Editing a minibinder against a bacterial cyclophilin-like domain-containing protein

The starting design was an 82-residue minibinder with three helices, and the model could not place it on the target with any certainty. The target was a bacterial cyclophilin-like domain-containing protein, of which the sequence here may be one domain. All structures and outcomes below were computed, and none was tested by experiment.

Target sequence: MRKTKKMIIFTVAAYAWAACLDQAAPARDGRSTGGKQTMQITIKAKDTGQTILFNLNDSQAARDLVQQLPITTTIEDYGSNEKIFYPPLKLNTADTPLAKNIRAGTLAWYAPWGDVVLFYDTFRSANGLYALGQAASGTELIQRLSGTIQIEAVDRQPESSISGR

Starting binder: QAPLTEEEQKGLLQMRKIHHYYVSQAESEEQEAALDRLRDVLVDQWYEYMDENPDDDPDEFVEGFREELEALLAELQAAAAQ

Co-folded model of the target and the binder:
């Protein structure tokens, strides 16, 4: 006979809400066709000052990540192709495409474990892995990230008024 | 919102490794799916618990997580082996 933990009781209450809220939107094609208002973030190693620039897609999960910035946290290794960090709040995956064509520089959200993933090699995707964006520069630095990182939005909101505009 | 502490992050990594281990021991896709469903439930409970108890040591939760996955897989495999 297995034991039952008190944690199961919380599941019953959360089950009602999770069943309502946890629907992922159908995957989009994973690319933005607009070209307006491209969100960007930097991830900077505090010990070296090395910086990786990411272009984010136009997804709810990407917007939720940006709303939590700035974040200072520890980057960790996972497997032989990933660096990961944990944002303070889970990202909502509505209207968020599943990750595909994963390669060095891919930025993703892995919903089952609540981590943001920076890939530095290829990966066959996984259930619950959602695309957030791709590195625009610094891809080669990802594999050596360690220690404390700082994640910041690139303040280009003036650009939204803008474009060169 | 504060990011997770180093101890909380280590707890998550430990649970992820534990889950991977038991999934690797599964003998069918059904067993894997059951382990995945239990992991989803327990990870949600962990986030709720640590959000409400940010100073608590996660080690007991990690051990409970291991025990639940171990027990579920053992029960499923015992049923399959008779």
């Amino acid at each position: 006979m297995r034991k039952t933990k008190k944690m199961i009781i919380f599941t019953v209450a959360a089950y009602a809400w999770a069943a309502c809220l946890d629907q992922a939107a159908p995957a989009r094609d994973g690319r933005s066709t607009g070209g307006k208002q491209t969100m960007q973030i930097t991830i900077k190693a505090k010990d070296t000052g090395q910086t990786i620039l990411f272009n984010l897609n136009d997804s709810q999960a990407a917007r939720d990540l940006v709303q939590q910035l700035p974040i200072t946290t520890t980057i960790e290794d996972y497997g032989s192709n990933e660096k990961i960090f944990y944002p303070p709040l889970k990202l909502n995956t509505a209207d968020t495409p599943l990750a595909k064509n994963i390669r060095a520089g891919t930025l993703a959200w892995y919903a089952p474990w609540g981590d943001v993933v920076l890939f530095y090699d290829t990966f066959r995707s996984a259930n619950g892995l959602y695309a957030l964006g791709q590195a625009a520069s610094g891809t080669e630095l990802i594999q050596r990230l360690s220690g404390t990182i700082q994640i910041e939005a690139v303040d280009r909101q003036p650009e939204s008024s803008i474009s060169g505009r | 919102q504060a990011p997770l502490t180093e101890e909380e992050q280590k707890g998550l990594l430990q649970m992820r490794k534990i889950h991977h281990y038991y999934v690797s021991q599964a003998e069918s896709e059904e067993q894997e799916a059951a382990l995945d469903r239990l992991r989803d439930v327990l990870v949600d409970q962990w986030y709720e618990y640590m959000d409400e108890n940010p100073d608590d040591d996660p080690d007991e939760f990690v051990e409970g997580f291991r025990e639940e996955l171990e027990a579920l897989l053992a029960e499923l495999q015992a049923a399959a082996a008779q």

Each candidate was compared with the parent, the best design up to that point. Edited residues always belong to the binder.

Candidate 1. L12→R and R16→L swapped a hydrophobic and a charged side chain one turn apart on helix 1. Neither old residue had contacts that could be assigned. With the parent as reference, predicted affinity decreased. The candidate had no reliable placement either, so contacts could not explain the loss, and the starting design remained the parent.

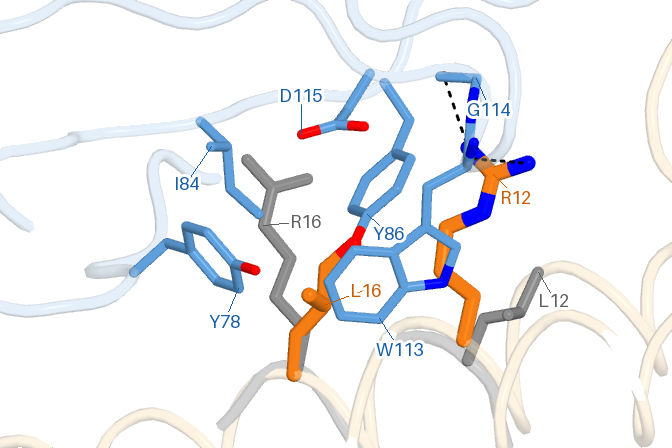
R16→L and L12→R near target Y78, I84, Y86, W113, G114 and D115, with old side chains gray, new ones orange and target residues blue. Here and below, any dashes link polar atoms that lie close in one sampled model; the description keeps to bonds found in a majority of the models.

Candidate 2. Q14→K and H20→Q changed helix 1, and W46→F changed helix 2, again at positions with no known partners. With these edits, the model expected affinity to increase greatly, and all three were carried forward. The binder now had a defined pose, in which Q20 lay against target Y78 and hydrogen-bonded to it, while K14 and F46 made no lasting contact. The flexible glutamine amide may have suited that tyrosine, but credit could not be divided among the three.

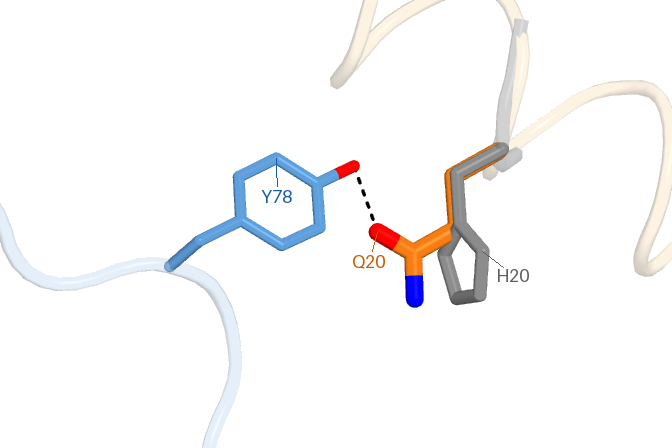
H20→Q beside target Y78.

Candidate 3. R39→F replaced a helix 2 arginine that rested on target P112 and W113, and F61→A removed a helix 3 ring that touched target M7. Binding dropped sharply, per the model. The pose became uncertain and the edits were discarded. A rigid ring may have fitted the proline and tryptophan less well than a long, flexible chain, or alanine may have left a hydrophobic gap.

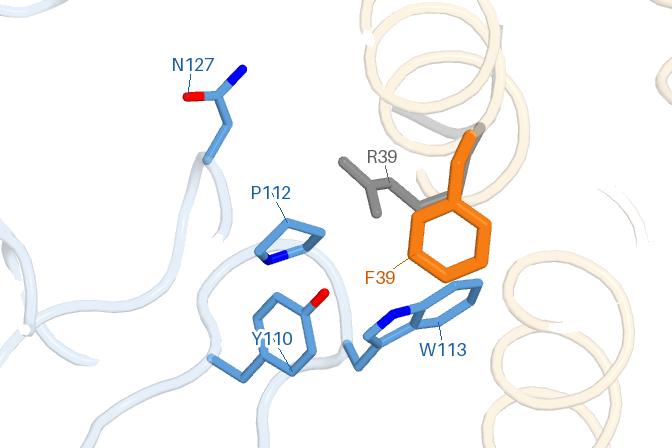
R39→F with target Y110, P112, W113 and N127.

Candidate 4. V41→F enlarged a helix 2 residue lying against target F10, and E75→D shortened a helix 3 residue that reached target V12. Predicted affinity following these edits fell far below the parent's. The candidate could not be placed reliably and was set aside. Crowding near F10 and lost reach toward V12 were both plausible causes.

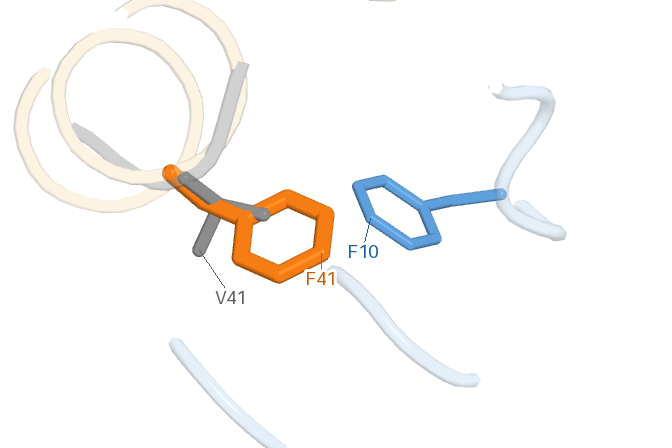
V41→F next to target F10.

Candidate 5. K17→L altered a helix 1 lysine that only grazed target Y78, and E52→Q neutralized a helix 2 glutamate with no regular partner. The forecast was a large decrease in affinity. No dependable pose remained, and neither edit was kept. Such sparse original contacts did little to explain the result.

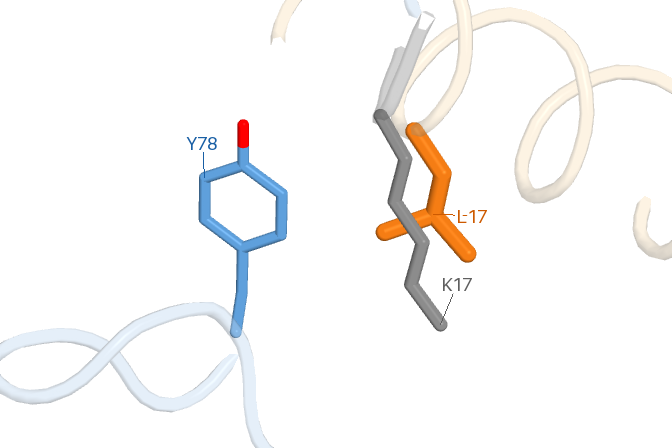
K17→L near target Y78.

Candidate 6. R16→K in helix 1 came with R37→N in helix 2. R16 had formed salt bridges with target E82 and D115, nestled against Y78, Y110 and W113, and hydrogen-bonded to Y78 through its own backbone. R37 had touched target A19 and D22, with a hydrogen bond to the A19 backbone. Modelled binding dropped steeply, the pose dissolved, and the parent stayed. Lysine keeps the charge but lacks the flat guanidinium group that can lie against rings while bridging two acids. That may have mattered, although the shorter asparagine could also have been responsible.

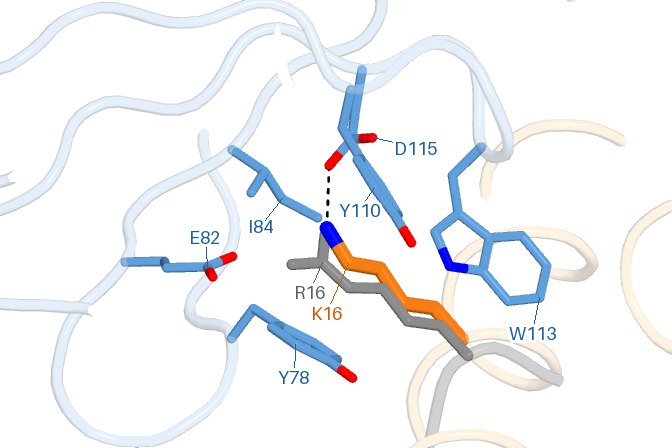
R16→K among target Y78, E82, I84, Y110, W113 and D115.

Candidate 7. E67→Q and L72→H both sat in helix 3, where E67 had no persistent target contact and L72 leaned on target A16. Relative to the parent, predicted affinity increased, and the pair was adopted. Neither new residue engaged the target consistently. The leucine's contact was evidently dispensable in the model, but the contacts offered no reason for the gain.

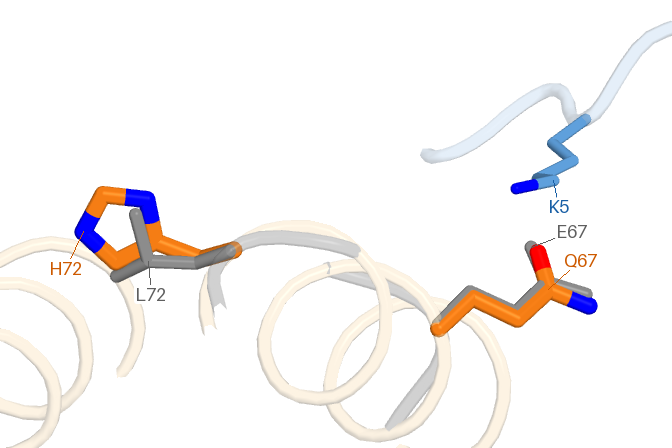
L72→H and E67→Q, with target K5.

Candidate 8. L13→Q and Q20→R changed two helix 1 residues that lay against target Y78, the second also hydrogen-bonding to it. Q45→E added a charge to a helix 2 residue touching target I9. With all three, affinity was expected to decrease greatly. The model could no longer settle on a pose, and the edits were dropped. Less hydrophobic cover for Y78, a disrupted hydrogen bond or an acid beside isoleucine could each have contributed.

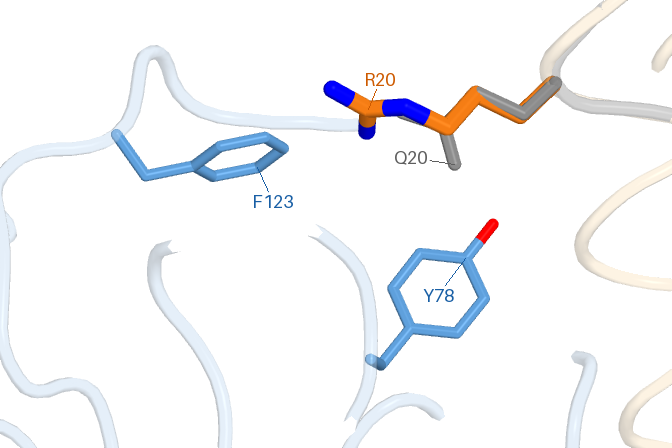
Q20→R with target Y78 and F123.

Candidate 9. R16→L replaced the arginine that joined target E82 and D115 amid the aromatic rings, and Y49→H changed a helix 2 tyrosine that brushed target I8. Binding dropped heavily in the prediction. This candidate also lacked a firm placement and was not retained. Leucine cannot form either salt bridge, which made it the likelier cause, though the two edits were not separated.

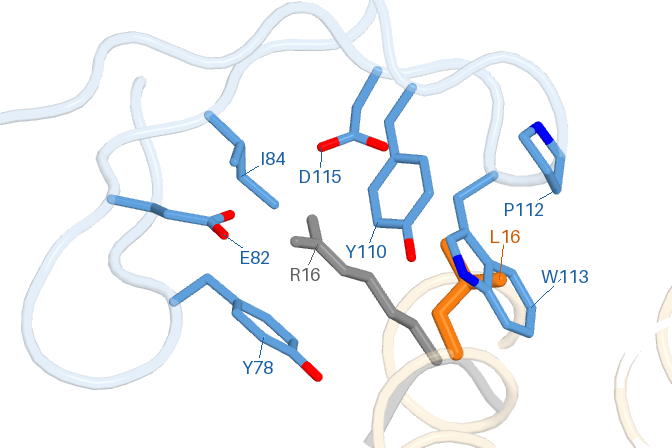
R16→L among target Y78, E82, I84, Y110, P112, W113 and D115.

Candidate 10. Q9→N shortened a helix 1 residue resting on target Y86, and E68→R reversed the charge of a helix 3 residue in contact with target I9. Computed affinity was much lower than the parent's. The pose was left unresolved and the edits were abandoned. Asparagine may have fallen short of the tyrosine, or arginine may have been too bulky beside I9.

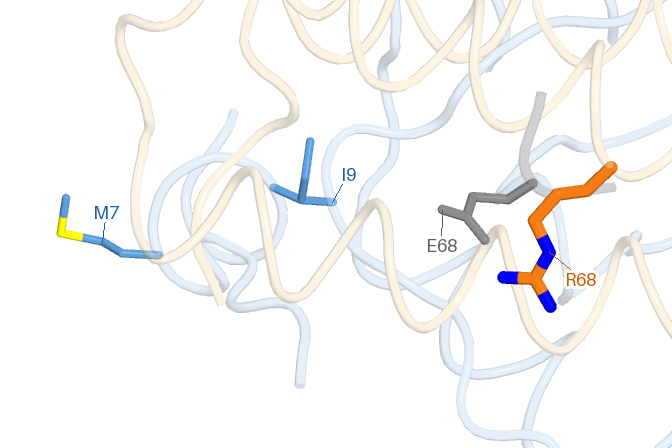
E68→R near target M7 and I9.

Candidate 11. A2→E changed a residue in the opening loop that skimmed target P88 and L89. Q20→I replaced the hydrogen-bonding partner of target Y78, and E52→H altered a helix 2 position without a stable contact. The model pointed to a large decrease in affinity. It found no trustworthy pose, and the parent was unchanged. Isoleucine has no polar group to offer Y78, a reasonable but unproven explanation given the accompanying edits.

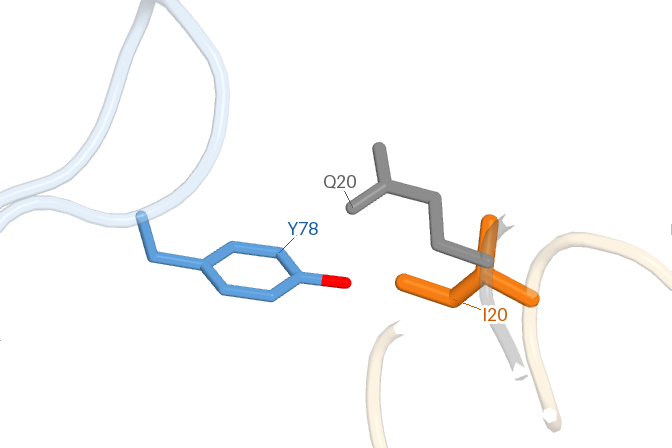
Q20→I beside target Y78.

Candidate 12. A2→R alone put a long, charged side chain where alanine had lightly touched target P88 and L89. Binding dropped, per the model, and the edit was not kept. R2 made the same faint contacts, but the pose shifted, bringing binder P3 against target P88, binder L12 against W113 and binder F61 against F10. The added contacts did not amount to a better design, perhaps because the shifted arrangement fitted less well overall.

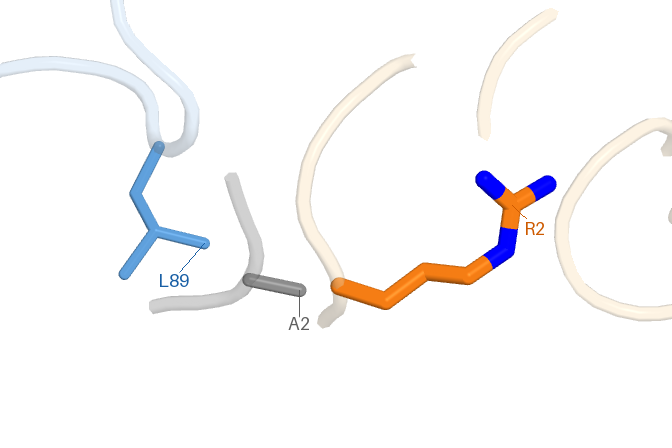
A2→R near target L89.

Candidate 13. E7→K in helix 1 and E70→R in helix 3 reversed two negative charges, neither of which had a consistent target partner. Predicted affinity increased over the parent's, and both edits went forward. The new side chains also stayed clear of the target, but binder L42 gained a contact with target F10 and binder F61 with target I8. The effect was probably indirect, through overall charge or the seating of the helices.

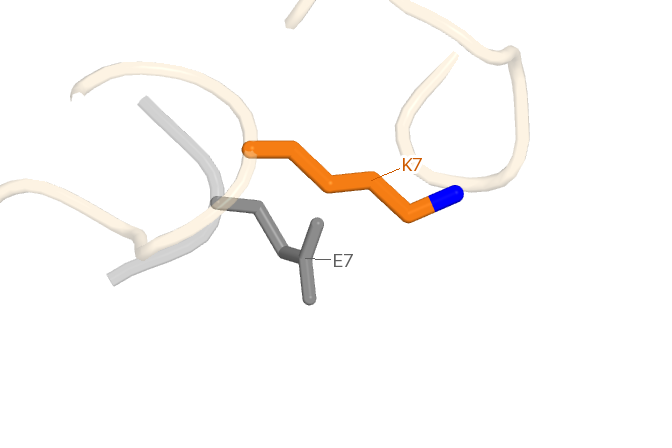
E7→K, with no target residue close enough to draw.

Candidate 14. S24→R lengthened a helix 1 residue that made no regular contact with the target. With this edit, affinity was expected to increase, and the candidate became the parent. R24 found no fixed partner either. Arginine favors helices more than serine does and adds positive charge, so either property might have helped, but no contact accounted for the gain.

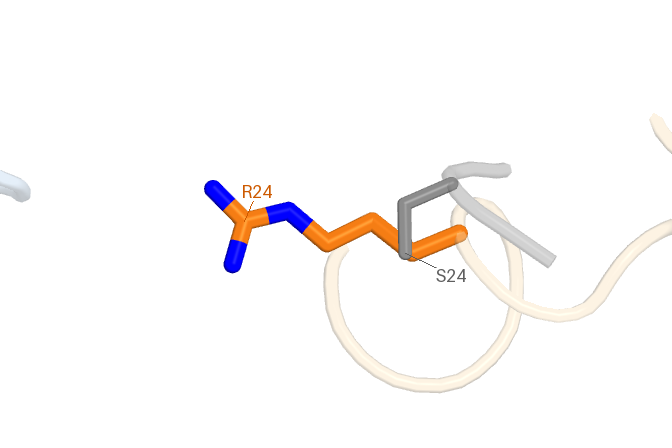
S24→R, with no target residue within drawing range.

Candidate 15. K17→W placed a large aromatic ring on helix 1, where lysine had just reached target Y78. Modelled binding dropped sharply. The binder lost its defined placement and the edit was rejected. Together with the leucine in candidate 5, this suggested that the position favored a flexible, charged side chain over a hydrophobic one, despite its marginal contact.

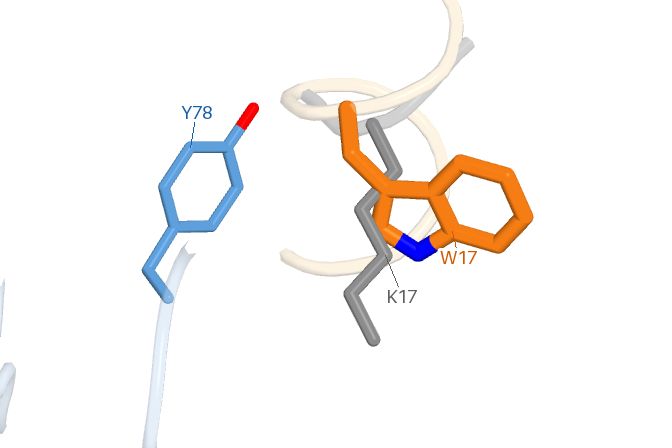
K17→W beside target Y78.

Candidate 16. Q1→A trimmed the binder's first residue, which had lain along target L89 and K90. Against the parent, predicted affinity decreased greatly, and glutamine was retained. A1 kept only a glancing contact with L89 and none with K90. The longer side chain probably helped hold the binder's end against this target loop.

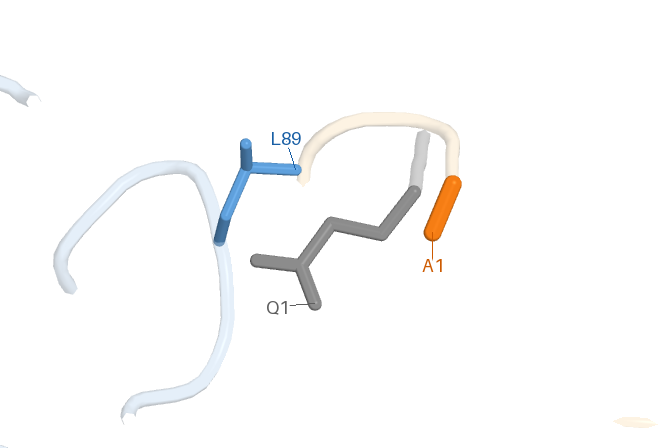
Q1→A next to target L89.

Candidate 17. L12→V shortened a helix 1 residue in contact with target Y86, and E48→D shortened a helix 2 residue with no lasting partner. A large decrease in affinity was forecast. The pose became indeterminate and neither edit was carried on. Valine may have lost leucine's fit against the tyrosine, and both replacements are poorer helix formers than the originals.

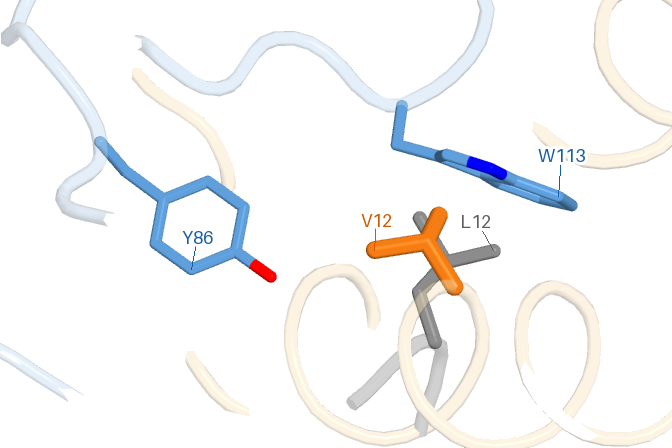
L12→V with target Y86 and W113.

Candidate 18. R39→Q and Y47→E changed two helix 2 residues, the first lying on target P112 and W113 and the second against target K90. Binding dropped steeply, according to the model. No reliable pose emerged, and the parent stood. Glutamine, like phenylalanine earlier, lacks arginine's reach and charge, while glutamate may not have replaced the surface that tyrosine offered K90. Either could have caused the loss.

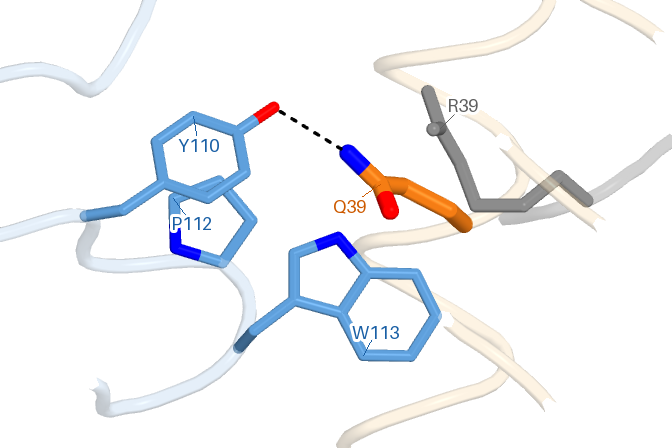
R39→Q with target Y110, P112 and W113.

The best design overall was candidate 14, carrying E7→K, Q14→K, H20→Q, S24→R, W46→F, E67→Q, E70→R and L72→H. It had a confidently modelled interface and far better predicted binding than the start.

Final binder: QAPLTEKEQKGLLKMRKIHQYYVRQAESEEQEAALDRLRDVLVDQFYEYMDENPDDDPDEFVEGFRQELRAHLAELQAAAAQ

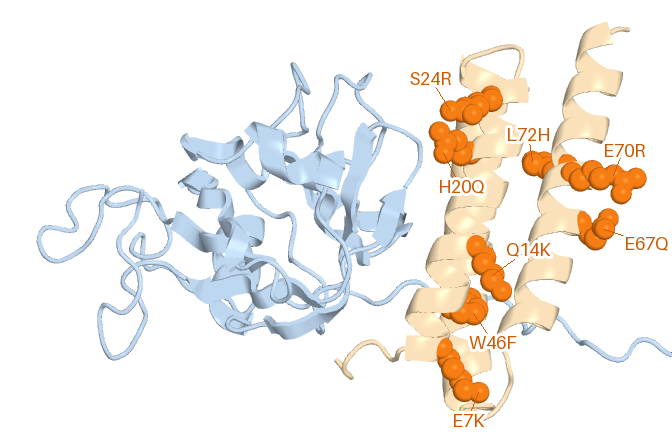
The whole final complex, with the target pale blue, the binder pale orange and side chains that differ from the start as orange spheres.

The predictions favored a binder that laid helix 1 across the target's aromatic patch of Y78, Y86, Y110 and W113. At its center, binder position 16 called for arginine, lying among the rings and pairing with target E82 and D115. Target Y78 was met by the hydrophobic L13 and the hydrogen-bonding Q20. Target Y86 was covered by binder L4, Q9 and L12, and target W113 by binder M15, H19, V43 and the long R39, which also reached P112.

At the edges, the favored design kept Q1 against target L89 and K90, Y47 against K90, and a backbone hydrogen bond between L4 and target P88. Binder Y49 and E60 touched target I8 and K5.

The clearest things to avoid, each seen as a single edit, were alanine at binder position 1, arginine at 2 and tryptophan at 17. Replacing R16, Q20 or R39, or shortening Q9 or L12, also went with large predicted losses, though always alongside other edits. Every retained step made the binder's net charge more positive through positions with no persistent target contact, whereas candidates that introduced arginine at contacting positions fared worse. The predictions thus favored preserving the contacts around the aromatic patch and adjusting charge away from it.